Editing a minibinder against a HIT domain-containing protein

Our target is a HIT domain-containing protein from Xanthomonadales: MRNPLVRNRRIASPPGYAERECRLVSYAMPGLRHCFVLCHEPTDPAHPAIDYSVMDFFMGEAHALSRGITGNPHSFVVIHSGGLVRKRPNLHMHVFVIRRRWQKAWLYLLLAGIHSVSALRRALLRPLRRARTGPAAIGDRADAR

We start from this 63-residue minibinder: QHPYRGQAVIVAGRDPETTLRYYRHNFELLRALEAAVRAGDDERAEALFRELMRANAESFFAN

The site has a strand edge, target Phe76 to His80, which pairs with the binder's backbone at Val9, Val11 and Gly13. Beside it, the binder's first helix covers a largely nonpolar patch around target Met55, Met59 and Val78, bordered by Tyr52, Asp56 and His63. The binder's second helix meets target Lys104 and Tyr108. Every structure and binding change here is computed, and none is measured. Each round edits the best design so far, the incumbent.

1. Val9 to Leu, Gly13 to Met and Phe61 to Val are together predicted to be harmful. Leu9 lies against target Ile79, but the backbone hydrogen bonds from positions 9 and 13 to target His80 and Phe76 both disappear. Val61 loses the contact with target Tyr108, and the binder shifts. Disrupted strand pairing is a plausible cause, though we cannot blame any one edit.

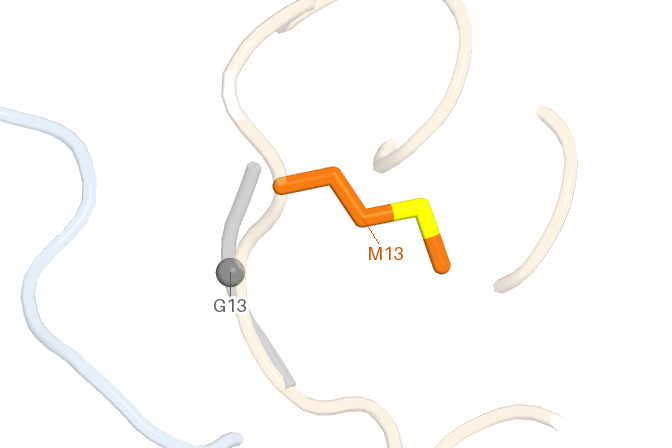
Gly13 to Met, with the old binder laid onto the new pose, old in gray and new in orange; target residues, blue in close-ups, are too distant to appear here. Throughout, dashed lines are the polar contacts of just the one model drawn; a bond that most other predictions lack is treated as absent in the text.

2. Ile10 to Phe is predicted to improve binding. The ring keeps isoleucine's contact with target Ile79 and also reaches Pro135, while binder Arg5 no longer sits near the like charge of target Arg86. The added nonpolar contact may explain the gain, and Phe10 joins the incumbent.

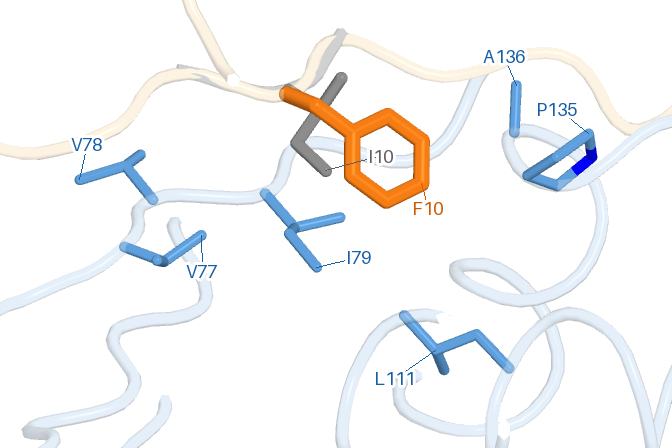
Ile10 to Phe, among target Val77, Val78, Ile79, Leu111 and Pro135.

3. With Tyr23 to Trp and Glu34 to Gln, predicted binding is greatly reduced. Tyr23 nestles among target Met55, Met59, Val78, His80 and Met93. Tryptophan reaches target Phe58 and Leu91 but leaves His80, and the binder moves. Gln34 switches a hydrogen bond from the target backbone at Gly83 to Gly82, and trades Leu84 for Val85. The larger ring may fit the pocket poorly, but either edit could be responsible.

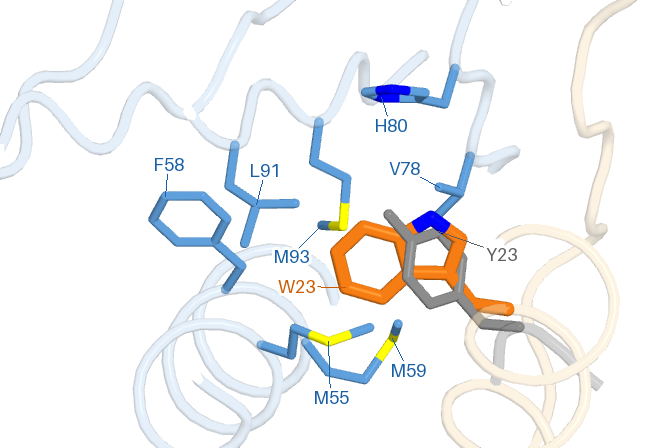
Tyr23 to Trp, with target Met55, Phe58, Met59, Val78, His80, Leu91 and Met93.

4. Ala12 to Ser is predicted to be harmless. Alanine only grazes the target, whereas serine's hydroxyl hydrogen-bonds to target Lys104. However, the binder shifts, separating Phe10 from target Pro135 and Glu34 from target Gly83 and Leu84. Gain and losses may cancel, and the incumbent keeps alanine.

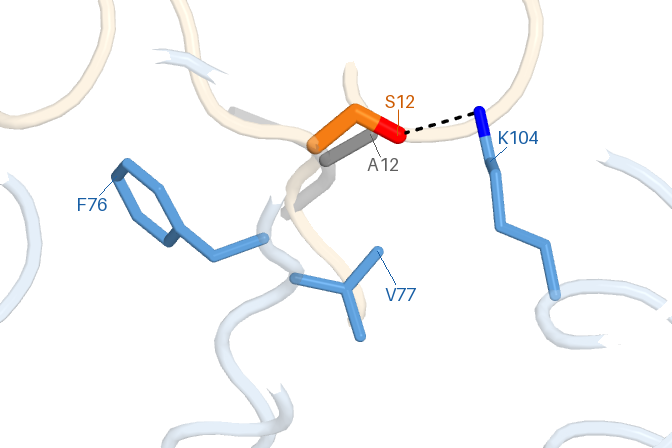
Ala12 to Ser, beside target Phe76, Val77 and Lys104.

5. Combining Gln7 to Phe, Asp15 to Ser and Phe27 to Leu is predicted to impair binding. Position 7 keeps its backbone bond to target Gly82, and position 15 stays peripheral. Phe27 spans target Ile50, Met55 and His80, but the smaller leucine retains only His80. That suggests a ring suits this spot, although the other edits and a shift in pose cloud the inference.

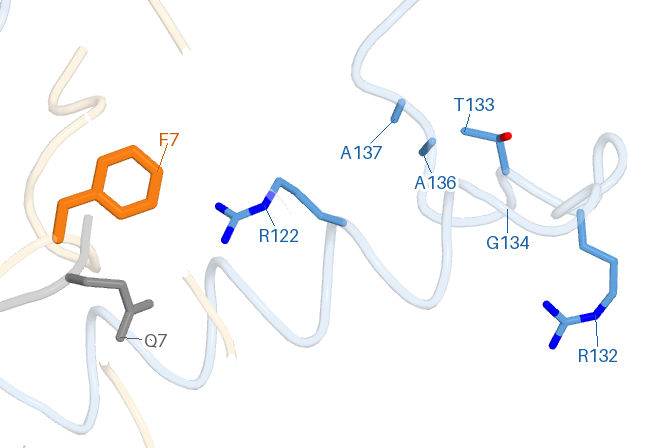
Gln7 to Phe, with target Arg122, Arg132, Thr133 and their neighbors.

6. Predicted binding is reduced by Tyr4 to Ser with Glu28 to Ala. Position 4 gives up a glancing contact with target Leu84, and alanine cannot replace glutamate's hydrogen bond to target Tyr52. That bond may matter, but the binder also moves and its Phe10 leaves target Pro135.

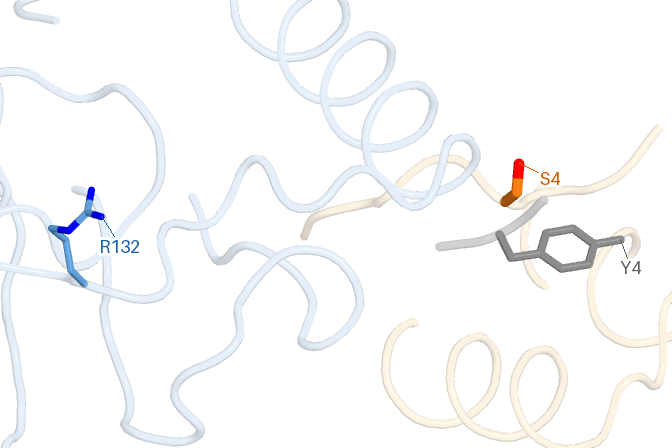
Tyr4 to Ser, shown with target Arg132.

7. Arg14 to Ala, on its own, is predicted to be harmful. The hydrogen bond to target His63 comes from the binder's backbone and survives the edit, so the contacts do not explain this result. Arginine stays.

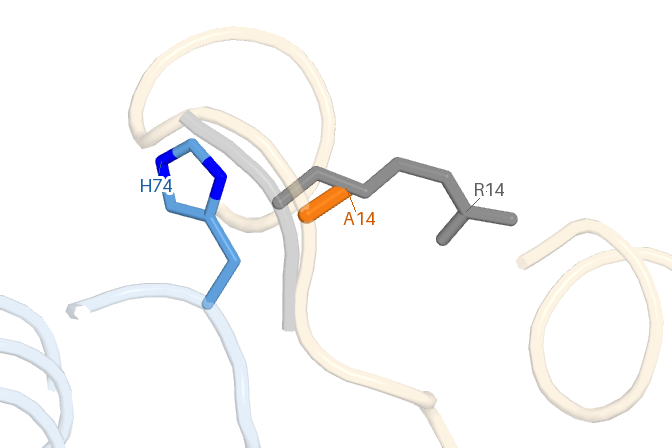
Arg14 to Ala, near target His74.

8. Ala12 to Val, Leu20 to Ala and Phe60 to Ala leave predicted binding essentially unchanged. Val12 only brushes the target, and Ala20 loses leucine's packing against target Met55 and Met59. Phe60 rests on target Val77, Lys104 and Tyr108, whereas Ala60, in a shifted pose, offers just a backbone bond to Tyr108. Either these large side chains are dispensable or something compensates. The incumbent stands.

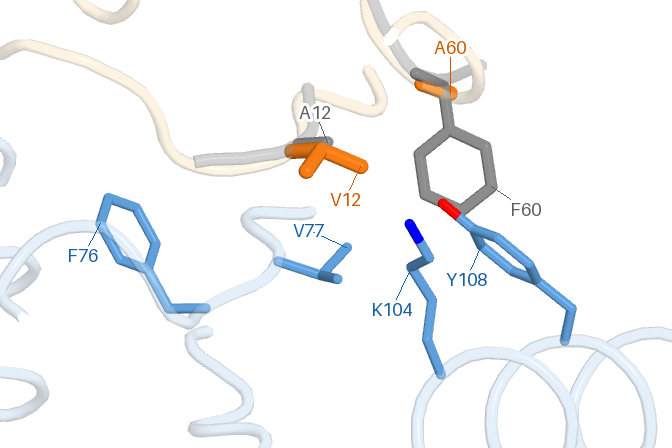
Phe60 to Ala and Ala12 to Val, with the old binder laid onto the new pose, beside target Phe76, Val77, Lys104 and Tyr108.

9. The trio of Phe10 to Ile, Pro16 to Arg and Phe27 to Tyr is predicted to be helpful. Pro16 simply leans on target His63. Arg16 keeps that contact and adds a salt bridge to target Asp56, hydrogen bonds to the Asp56 backbone and to His63, and packing against Gly60. As the pose adjusts, Tyr27 trades target Ile50 for Leu91, and the restored Ile10 touches target Ile79 and Leu111. Charge pairing is an attractive explanation, though this round cannot separate the edits. All three carry forward.

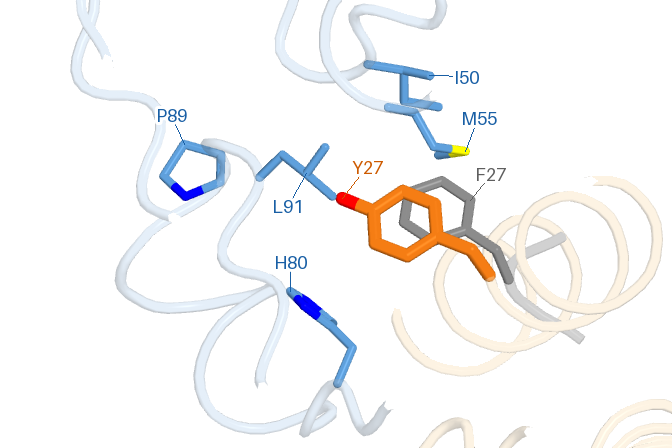
Phe27 to Tyr, among target Ile50, Met55, His80, Pro89 and Leu91.

10. Arg14 to His with Thr19 to Asn is predicted to impair binding. His14 loses the backbone bond to target His63. Asn19 gains a hydrogen bond there but gives up threonine's packing against target His63 and Phe76, perhaps because an amide suits these rings less than a methyl-bearing side chain does. Binder Arg16 also loses contacts, so the damage may be shared.

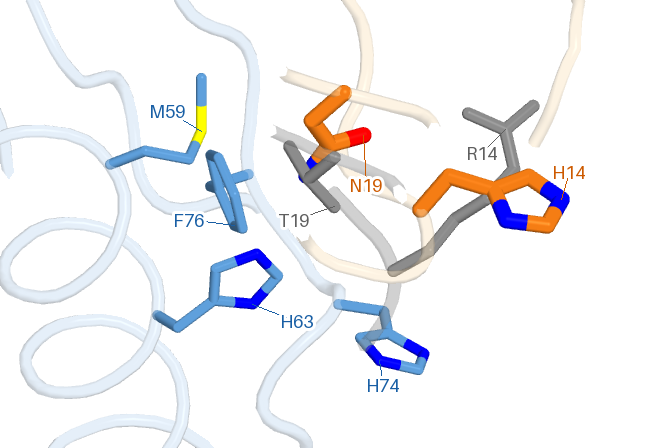
Thr19 to Asn and Arg14 to His, with target Met59, His63, His74 and Phe76.

11. When we take Arg16 to Pro, predicted binding is reduced. Only the packing against target His63 remains. Binder Arg24 picks up a salt bridge to target Asp56, evidently without making up the loss. This reversal isolates one edit from round 9 and supports a contribution from Arg16 itself.

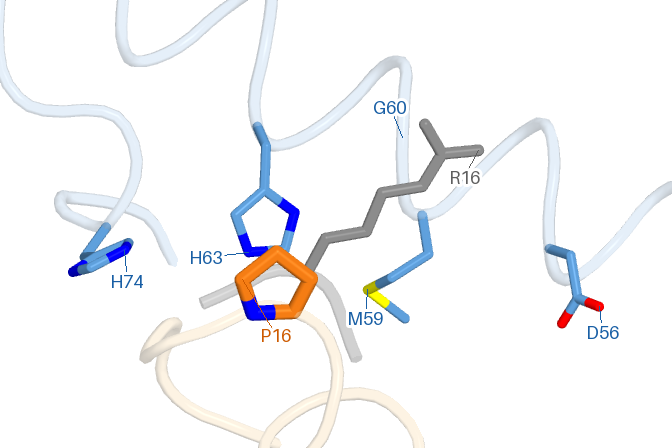
Arg16 to Pro, beside target Asp56, Met59, Gly60, His63 and His74.

12. Arg16 to Pro, now with Arg31 to Gln, is predicted to be harmful. Position 16 again lets go of target Asp56, and Gln31 scarcely reaches target Ile50, where Arg31 rests. Proline alone already does harm, so we learn little about glutamine.

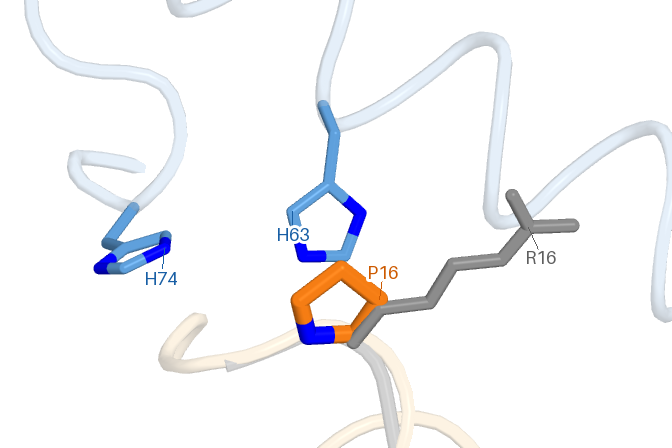
Arg16 to Pro, with the old binder laid onto the new pose, near target His63 and His74.

13. After Gly13 to Ala, Arg14 to Ser and Leu20 to Ile, predicted binding is reduced. Ala13 adds packing against target His74 and Phe76, and Ser14 adds a backbone bond to His74. But Ile20, branched closer to its backbone, loses target Met55 and Asp56, while binder Arg16 and Thr19 also shed contacts. The loop's gains may come at the helix's expense.

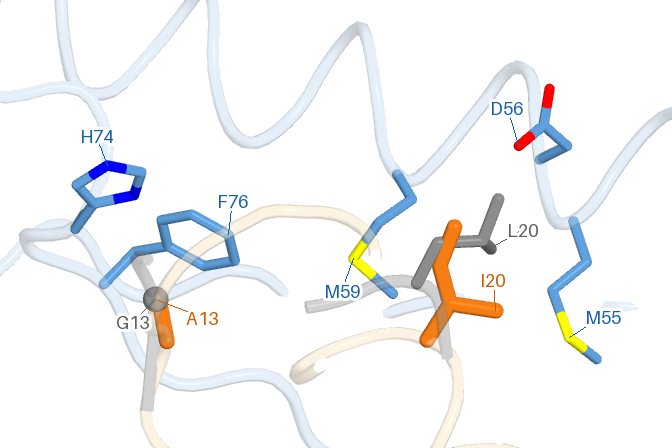
Leu20 to Ile and Gly13 to Ala, with target Met55, Asp56, Met59, His74 and Phe76.

14. Predicted binding is about unchanged with Arg16 to His. The salt bridge goes, but histidine still hydrogen-bonds to target Asp56, keeps the backbone bond to His63, and lies against Met59 and His63. Since proline makes neither bond, hydrogen bonding may matter more here than a full charge. The incumbent retains arginine.

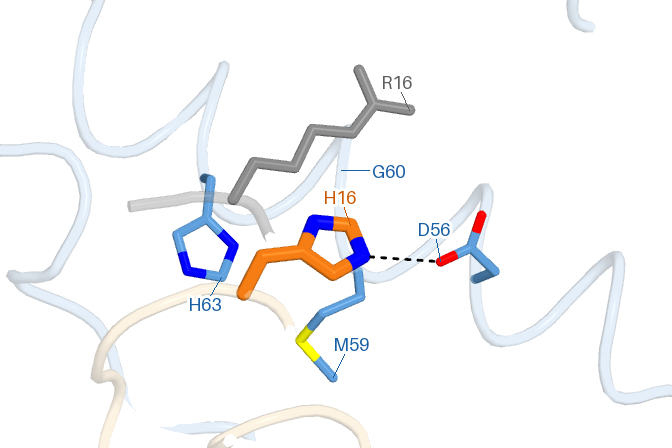
Arg16 to His, beside target Asp56, Met59, Gly60 and His63.

15. Ala12 to Ile is predicted to impair binding. Isoleucine presses against target Val77 and Lys104, which alanine only skims, while binder Ile10 loses target Leu111. That same loss is tolerated in round 14, so crowding may be the better explanation. Serine and valine, tolerated earlier, are both smaller than isoleucine.

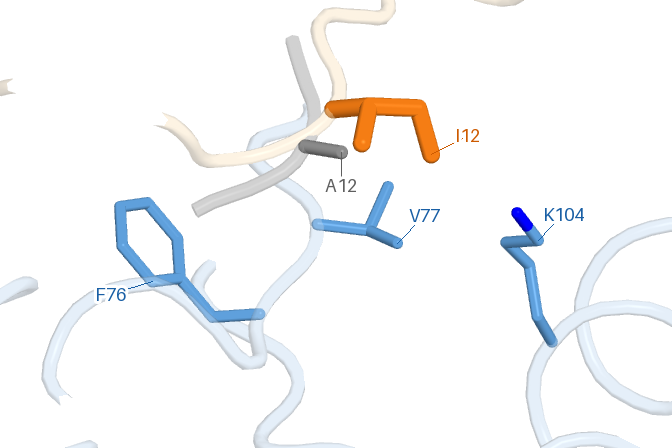
Ala12 to Ile, with target Phe76, Val77 and Lys104.

16. With Ala12 to Ser and Arg31 to Glu, predicted binding is improved. Ser12 again supplies the hydrogen bond to target Lys104 that alanine lacks. Glu31 preserves arginine's contact with target Ile50, and its reversed charge allows a salt bridge to target Arg88. Serine's neutral result in round 4 points toward glutamate, but that involves a different incumbent, and Glu31 is never tested alone. Both edits are kept.

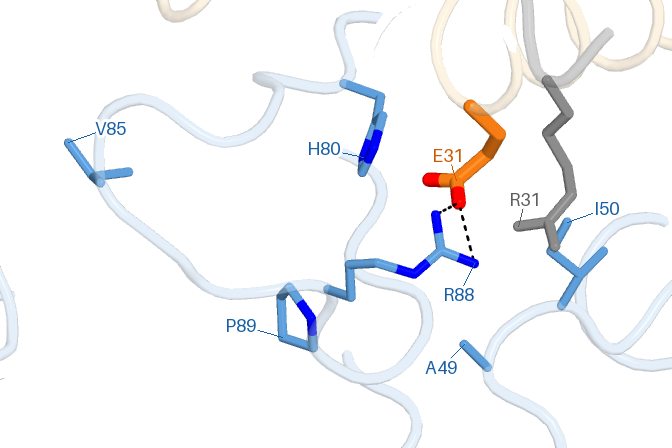
Arg31 to Glu, among target Ala49, Ile50, His80, Val85, Arg88 and Pro89.

Round 16 gives the best design overall. It differs from the start at Ser12, Arg16, Tyr27 and Glu31, its interface is confidently modelled, and its predicted binding is greatly improved over the starting design.

Its sequence is: QHPYRGQAVIVSGRDRETTLRYYRHNYELLEALEAAVRAGDDERAEALFRELMRANAESFFAN

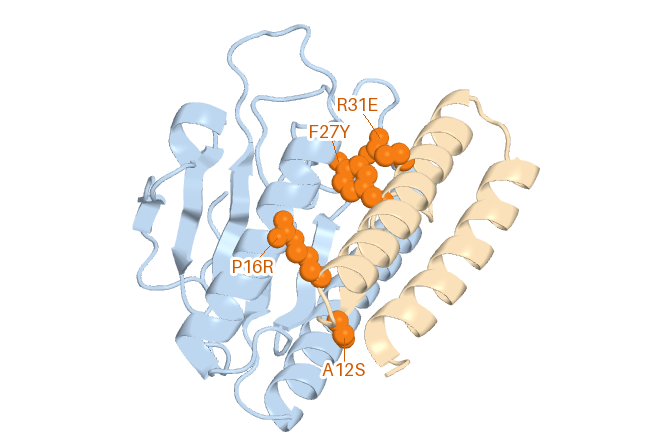
The final complex, with the target pale blue, the binder pale orange and side chains that differ from the start as orange spheres.

So what does this target want? The predictions favor a binder whose backbone pairs with the target strand at positions 9, 11 and 13, with a nonpolar side chain at 10 over target Ile79. Along the helix, they favor Thr19, Leu20, Tyr23 and an aromatic ring at 27 covering the methionine-rich patch, although that evidence comes from combined edits. Around the rim, they favor matched polar partners: Arg or His at 16 for target Asp56 and, less certainly, Glu31 for target Arg88, Glu28 for target Tyr52 and Ser12 for target Lys104.

The predictions disfavor proline at binder position 16, isoleucine at 12 and the loss of Arg14. They also warn against combinations that break the strand pairing, and most strongly against Trp23 together with Gln34.